Review of a computed minibinder series against the bacterial toxin RelE

The surface in question is a mostly helical face of RelE, a bacterial toxin that cuts messenger RNA on the ribosome. One target helix offers tryptophans beside lysine and arginine; another carries a greasy strip of alanine, leucine, valine and phenylalanine, with acidic residues and a lysine at one end. Loops and a strand edge complete the patch. The binder is an 88-residue helical minibinder. Every structure and every binding effect described here was computed, not measured in a laboratory.

Target, RelE: MRVFKNKWFARWARLEDVTDSALLQTAAEIVAGQVEADLGGCLFKKRLAREGSGKRSGYRVLIGYKKPKAERIVFLYAFAKNVRANISDKEVEALSLVAEAFVAATDAQVSLLLKEGSIVEVQHHE
Starting binder: SVKEKRKEAIKELKEVLEVIEEYIEENGSGDYLREYYMELEIFYYFLYFFPEGGFLSEEQKERFIDILIELFKETLEELEEVLKEREE

Predicted complex (target, then binder):
């Protein structure tokens, strides 16, 4: 399984000091079925712990992924609960378009997105 | 075209964000105004970081942009109503 983040999420993660290691752990939990909400259209909401914070004050991440075999997962958007209570139905609709398109993309299309810098692959940095 | 529509939406939204920033600097934000600002900023970043080559078809790109434009206009209308009520 390959894990990706879009350009916006990558910038957000850098600014919030959310590591690729934390995203890989989050992706593993998602594959195990541990999600906060199934929003439909291949879009899921998942809690992400904030360093030094409890779950109630952590982040929420929005992820594109398709069951039953998750060959790839993409992190699309995130927010801190102490900054935003939730996302709107319209935001869910917009994110679902991107999620469904990414899930349906061919491996060649994913390679082009990587080359263009539209997505970044999440990897262990050792 | 999709590119022109995106460019115009980015320009409009940036101008709105700047107006709200100036208002907050002069008058304070309260909890409500900062939430509206952040929501609008999200729409700006989705438009700005929109993958041009991407995996979306031209129709999907247009729909995505149309949804974002609708969202920021609805958000602005809600903000204007809230500001109007607080003046009274």
């Amino acid at each position: 399984m390959r894990v990706f983040k879009n350009k916006w999420f990558a910038r957000w993660a850098r600014l919030e000091d959310v590591t690729d290691s934390a995203l890989l752990q989050t992706a593993a939990e998602i594959v195990a079925g541990q999600v906060e909400a199934d929003l439909g259209g291949c879009l899921f909401k998942k809690r992400l712990a904030r360093e030094g914070s409890g779950k109630r004050s952590g982040y929420r991440v929005l992820i594109g992924y398709k069951k039953p075999k998750a060959e790839r997962i993409v992190f699309l958007y995130a927010f801190a609960k102490n900054v935003r209570a939730n996302i709107s139905d319209k935001e869910v609709e917009a994110l679902s378009l991107v999620a469904e398109a990414f899930v349906a993309a061919t491996d060649a299309q994913v390679s082009l997105l990587l080359k263009e810098g539209s997505i970044v692959e999440v990897q262990h940095h050792e | 075209s999709v590119k022109e529509k995106r460019k115009e939406a980015i320009k409009e939204l940036k101008e709105v964000l700047e107006v709200i920033e100036e208002y907050i600097e002069e008058n304070g934000s309260g909890d409500y105004l900062r939430e509206y600002y952040m929501e609008l900023e999200i729409f700006y970043y989705f438009l700005y970081f929109f993958p041009e080559g991407g995996f979306l078809s031209e129709e999907q790109k247009e729909r995505f942009i149309d949804i974002l434009i609708e969202l920021f206009k609805e958000t602005l209308e809600e903000l204007e109503e809230v500001l109007k009520e607080r003046e009274e």

In the starting model, the binder's second helix set Tyr45 against target Trp8, Phe46 against Leu95 and Phe49 against Lys7. In the loop that follows, Phe55 and Leu56 covered target Ala101. On the third helix, Phe64 lay over target Ala94, Leu97 and Val98, while Arg63 and Glu70 formed salt bridges with target Glu93 and Lys90. This design was the first reference.

Round 1. With Tyr45 to Phe and Phe64 to Val, predicted binding weakened, and the reference stayed. Tyr45 had rested on target Trp8, and Phe64 on Ala94, Leu97 and Val98. The model gave no clear placement for either new side chain. Valine is much smaller than phenylalanine and may have covered less of the greasy strip, but the two effects cannot be separated.

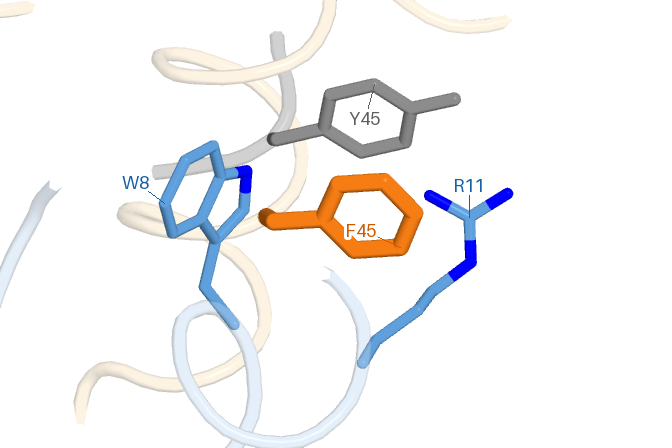
Tyr45 to Phe on the binder, old side chain gray and new one orange, with target Trp8 and Arg11 in blue. Dashes in these pictures mark polar contacts in a single prediction; a bond that most other predictions lack is treated as absent in the text.

Round 2. To sum up Phe46 to Val plus Gly54 to Leu in a word, the prediction was worse. The reference was kept. Phe46, on the second helix, had packed against target Leu95; Gly54, in the loop, had only grazed Leu113 and Glu116. The new contacts could not be read with confidence. Losing the bulk of Phe46 is a plausible cause, though the pair was never split.

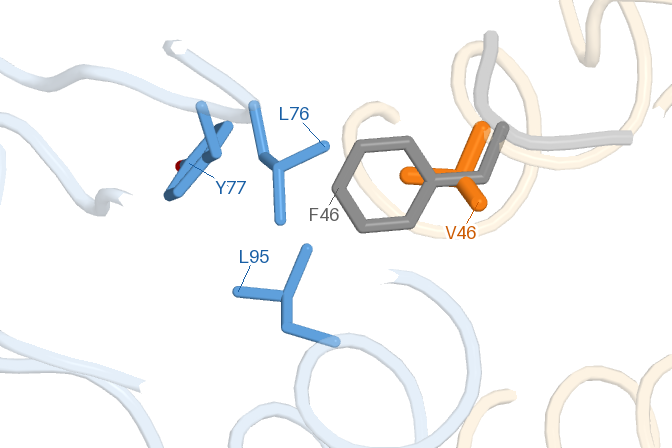
Phe46 to Val, laid onto the earlier design's pose, near target Leu76, Tyr77 and Leu95.

Round 3. Scoring Phe64 to Leu with Glu70 to Asn suggested unchanged binding to the target, so the reference stood. Both sites are on the third helix: Phe64 had covered the strip at target Ala94, Leu97 and Val98, and Glu70 had paired with Lys90. The new poses were unclear. Leucine is still large and greasy, which may be why the strip tolerated it.

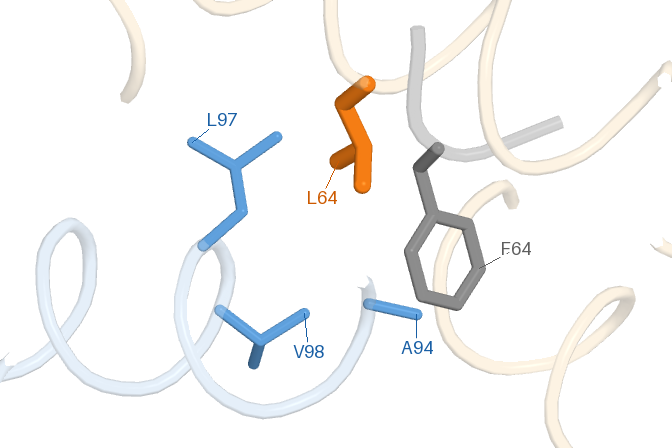
Phe64 to Leu, facing target Ala94, Leu97 and Val98.

Round 4. What was modeled here was Tyr32 to Asn, and it appeared to leave predicted binding unaffected. The reference did not change. Residue 32, near the start of the second helix, had no steady target contact before or after. Elsewhere, the binder's Ile67 and Glu74 both picked up target Lys90, without a visible benefit in the ranking.

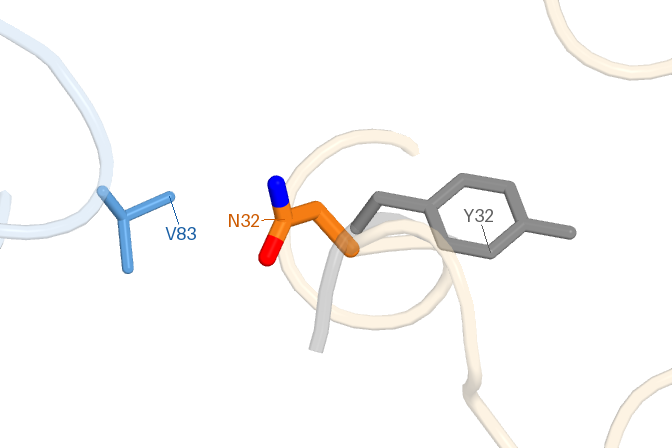
Tyr32 to Asn, with the old binder laid onto the new pose, near target Val83.

Round 5. The variant carried one change, Tyr45 to Glu, and the verdict was neutral for predicted binding; the reference stayed. Glu45 still lay against target Trp8 and added a salt bridge to Arg11. That attraction of opposite charges may have made up for the lost aromatic ring.

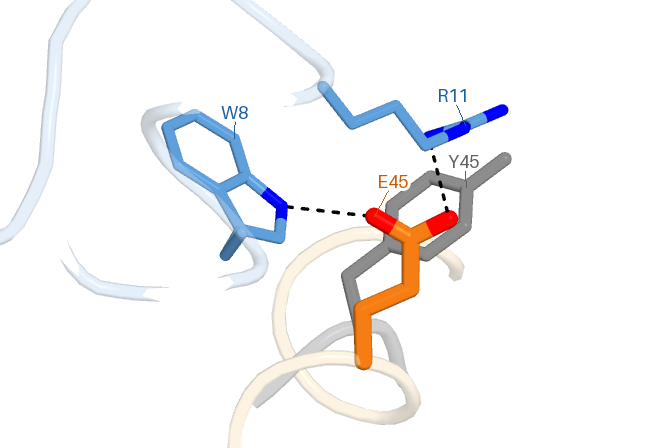
Tyr45 to Glu, beside target Trp8 and Arg11.

Round 6. In the mutant with Ile42 to Met and Glu70 to Ile, predicted target binding was preserved, and the reference was retained. Met42, on the second helix, kept its contact with target Tyr77 and also reached Trp8. Ile70 gave up the salt bridge with Lys90 but still lay against it, perhaps touching the greasy part of that long side chain.

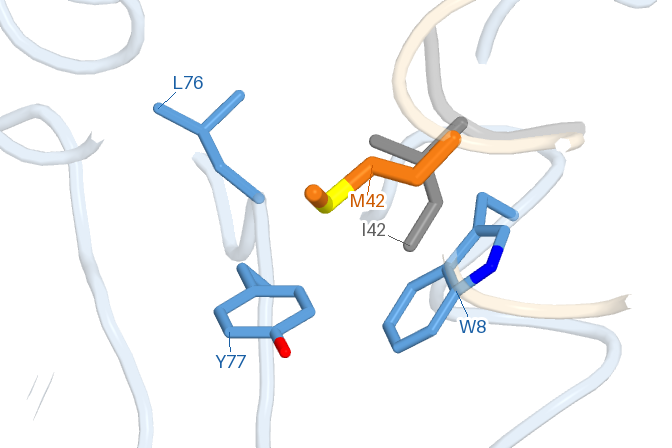
Ile42 to Met, with the old binder laid onto the new pose, near target Trp8, Leu76 and Tyr77.

Round 7. With Arg63 to Lys and Glu70 to Arg, predicted binding held steady and the reference stood. Both third-helix salt bridges disappeared, the one from residue 63 to target Glu93 and the one from residue 70 to Lys90. Arg70 and Lys90 are both positive, so losing that contact is unsurprising. A new salt bridge from the binder's Glu35 to target Arg84 may have compensated.

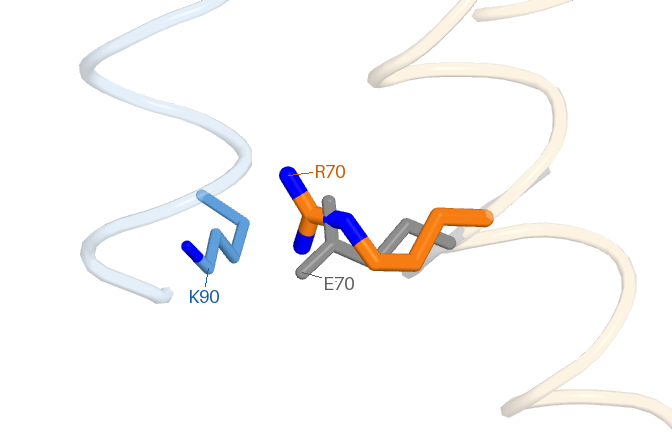
Glu70 to Arg, opposite target Lys90.

Round 8. If Phe55 to Pro had to be summed up in a word, it would be better, and by a large margin in the prediction. It became the new reference. In the loop, Phe55 had touched target Ala101, Phe102, Ala105 and Leu113; Pro55 kept all but Phe102. Nearby, the binder's Phe43 gained Ala94 and Leu95, and Glu35 gained Arg84. Proline's rigidity may have suited this loop, since the direct contacts alone do not explain so large a gain.

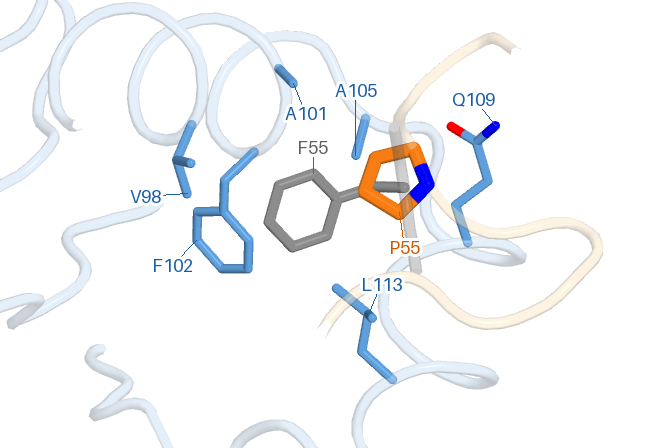
Phe55 to Pro in the binder loop, near target Val98, Ala101, Phe102, Ala105, Gln109 and Leu113.

Round 9. Scoring Ile42 to Asn together with Ile67 to Leu suggested poorer binding to the target, and the Pro55 design remained the reference. Asn42 kept target Trp8 and exchanged its packing on Tyr77 for a hydrogen bond. Leu67 held the same neighbors as Ile67, Glu93 and Ala94. The newer contacts of Phe43 and Glu35 were lost. Polar Asn42 may have fitted less well beside the aromatic residues, but the pair leaves this open.

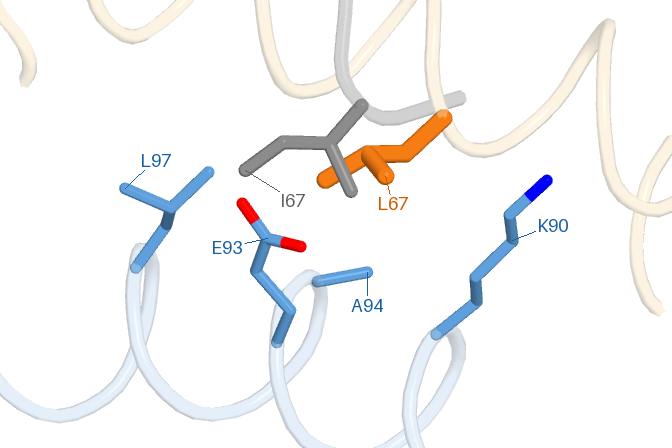
Ile67 to Leu, near target Lys90, Glu93, Ala94 and Leu97.

Round 10. The change modeled was Leu71 to Ile, and it appeared to leave predicted binding to the target unaffected; the reference stayed. On the third helix, Ile71 rested on target Lys90 and Glu91 just as Leu71 had. The two side chains are equal in size and equally greasy, which fits the result.

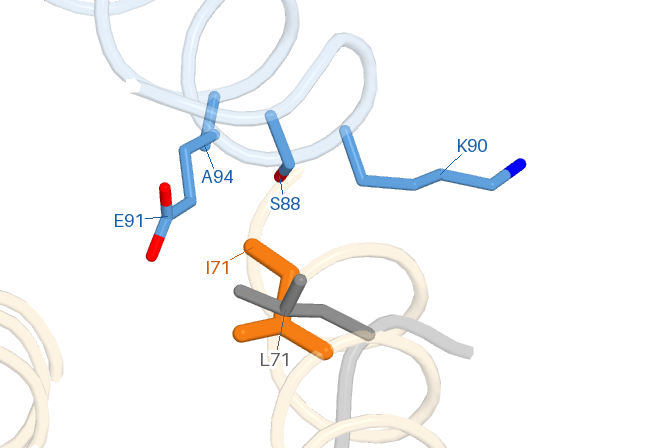
Leu71 to Ile, near target Ser88, Lys90, Glu91 and Ala94.

Round 11. This variant combined Gly30 to Ser and Gly54 to Leu, and the verdict was stabilizing for predicted binding. It became the reference. Residue 30 touched nothing on the target in either form. Gly54 had made a backbone hydrogen bond to target Gln109; Leu54 instead packed on Val98, Ala101 and Phe102. Filling that greasy area is the likelier source of the gain. The same Leu54 had sat in the weaker pair of round 2, alongside a different mutation and before Pro55.

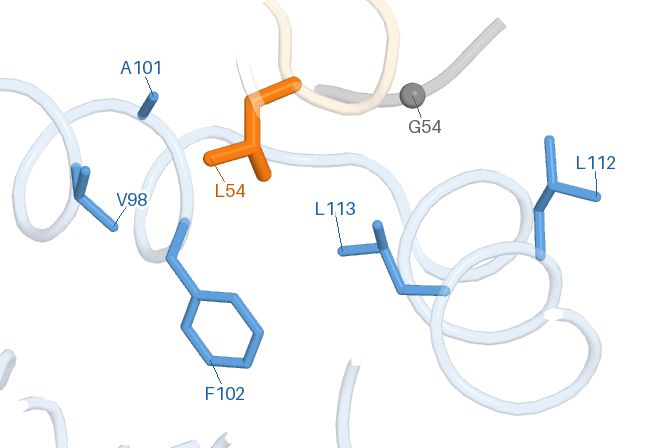
Gly54 to Leu, near target Val98, Ala101, Phe102, Leu112 and Leu113.

Round 12. In the mutant with Leu56 to Met and Leu71 to Arg, predicted target binding diminished, and the reference was kept. Met56 held its loop contact with target Ala101. Arg71 still touched Lys90 but lost Glu91, and the binder's Met38 came away from Trp8 and Trp12. Placing a positive charge against Lys90 may have hurt, though Met56 cannot be cleared.

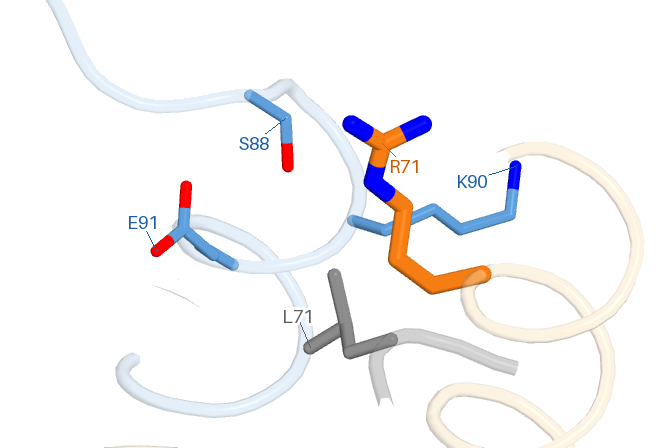
Leu71 to Arg, near target Ser88, Lys90 and Glu91.

Round 13. With Glu39 to Ala and Glu74 to Asp, predicted binding weakened; the reference stayed. Glu39, on the second helix, had a salt bridge to target Arg84 despite sitting near the like-charged Glu91. Ala39 had no steady contact. Asp74 preserved the salt bridge to Lys90, so the lost pairing with Arg84 is the more likely cause.

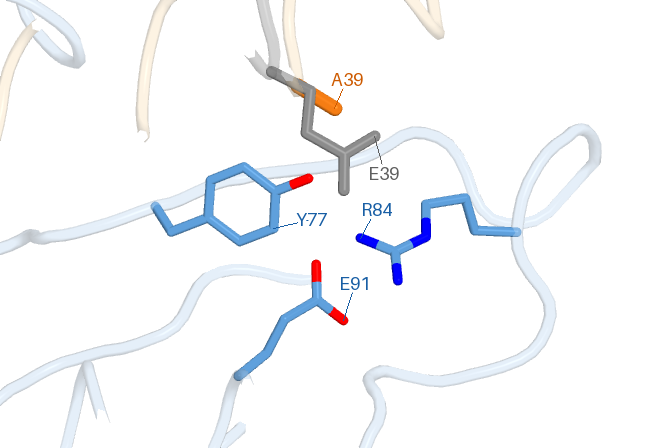
Glu39 to Ala, near target Tyr77, Arg84 and Glu91.

Round 14. Met38 to Gln, Glu39 to Ala, Phe49 to Glu and Phe50 to Ala, taken together, came out worse in the prediction, and the reference held. All four lie on the second helix. Gln38 kept target Trp8 and bonded to the backbone of Ala78, but lost Trp12 and Leu15. Ala39 lost the salt bridge to Arg84. Glu49 gained one with Lys7 but left Glu116 and Ser118, and Ala50 no longer reached Val98. The loss of greasy cover probably outweighed the new polar contacts; no single mutation can be blamed.

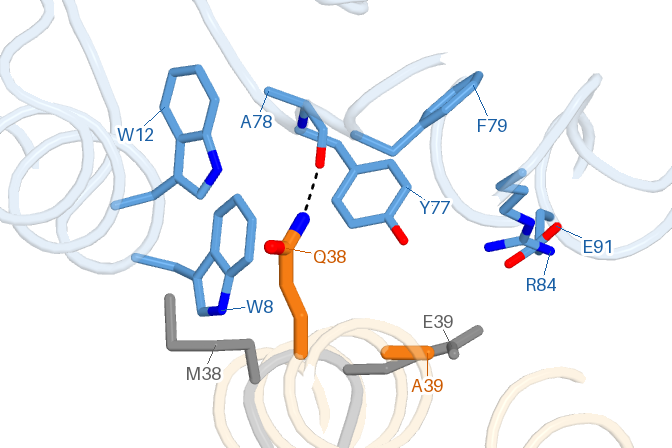
Met38 to Gln and Glu39 to Ala, near target Trp8, Trp12, Tyr77, Ala78, Phe79, Arg84 and Glu91.

Round 15. Scoring Ile42 to Gly, Gly53 to Thr, Phe64 to Leu and Ile67 to Leu as a set suggested better binding to the target, and this design became the reference. Gly42 gave up most of its contact with target Trp8 and Tyr77. Thr53 packed on Leu113, Leu64 kept the whole contact set of Phe64, and Leu67 added Ala94 to Lys90 and Glu93. The added greasy contact may have helped, but the share of each mutation is unknown.

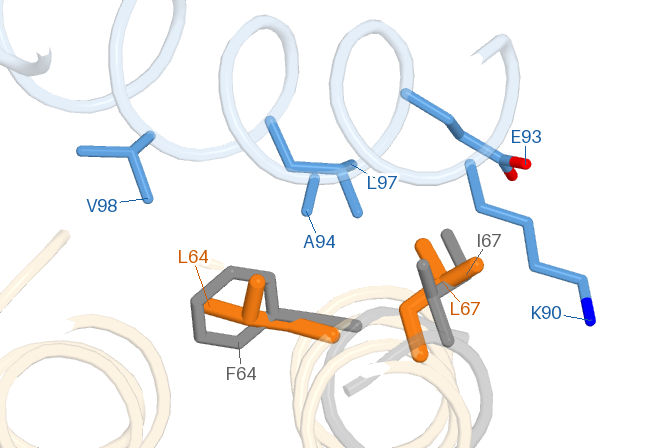
Phe64 to Leu and Ile67 to Leu, near target Lys90, Glu93, Ala94, Leu97 and Val98.

Round 16. What was modeled was Leu40 to Tyr with Tyr44 to Leu, and it appeared to impair predicted binding severely. The reference stayed. Neither second-helix position touched the target before or after, so direct contacts do not explain the drop. Met38 lost its hold on target Trp8 and Trp12, which hints that the helix itself was disturbed.

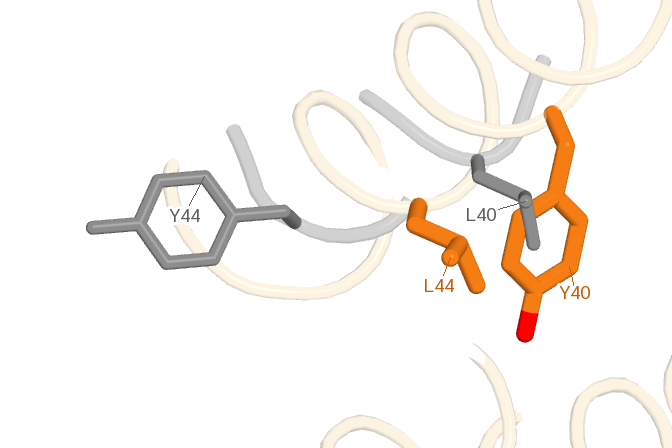
Leu40 to Tyr and Tyr44 to Leu on the binder, with no target residue close enough to be drawn.

Round 17. The variant carried Glu35 to Thr, Phe50 to Glu, Leu54 to His and Leu56 to Ala, and the verdict was strongly destabilizing for predicted binding. The reference was kept. Thr35 still lay on target Val83, but Glu50 lost Val98, His54 lost nearly all of Leu54's greasy contacts, and Ala56 only grazed Ala101. Charge and smaller size in a greasy area plausibly explain the fall, without showing which mutation mattered most.

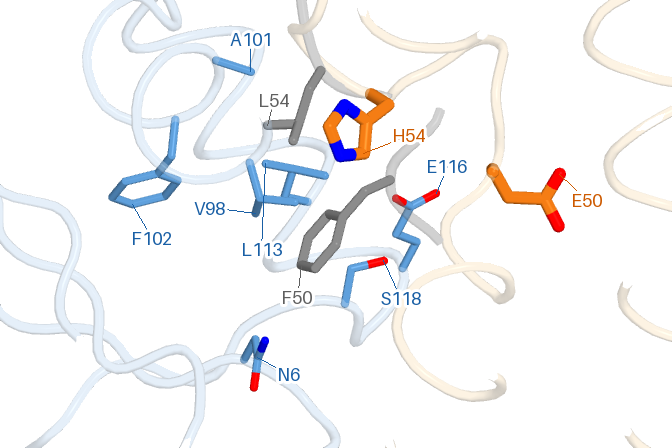
Leu54 to His and Phe50 to Glu, near target Asn6, Val98, Ala101, Phe102, Leu113, Glu116 and Ser118.

The best design overall was therefore the one from round 15, predicted to bind far better than the starting binder.

Final binder: SVKEKRKEAIKELKEVLEVIEEYIEENGSSDYLREYYMELEGFYYFLYFFPETLPLSEEQKERLIDLLIELFKETLEELEEVLKEREE

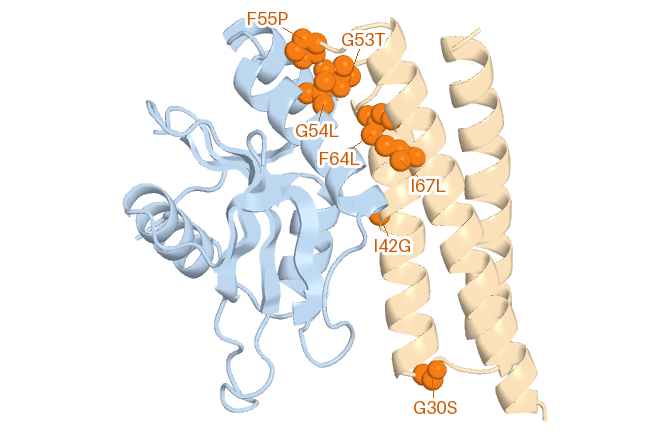
The whole final complex, target pale blue and binder pale orange, with the side chains that differ from the start as orange spheres.

Taken together, the predictions favor a binder that covers the target's greasy strip and matches the charges around it. In the loop, Pro55 has the clearest support, having been tested alone. Leu54 and Leu56 suit the area around target Val98, Ala101 and Phe102; His54 and Ala56 appeared only in a much weaker group. Position 64 accepts phenylalanine or leucine, and position 67 isoleucine or leucine, while Val64 came in a losing pair.

On the second helix, Met38, Phe46, Phe49 and Phe50 supply greasy contact, and their smaller or polar replacements came only in weaker groups. Position 45 can use tyrosine against Trp8 or glutamate toward Arg11. Position 42 is less demanding: methionine and glycine were accepted within their groups, asparagine was not.

For charge, Glu39 facing Arg84 is worth keeping, since both groups containing Ala39 did worse. Glu70 and Glu74 suit Lys90, but position 70 also tolerated asparagine, isoleucine and arginine in neutral pairs. Position 71 is best left as leucine or isoleucine; arginine there came in a weaker pair. The predictions also advise against disturbing Leu40 and Tyr44 together, even though neither touches the target.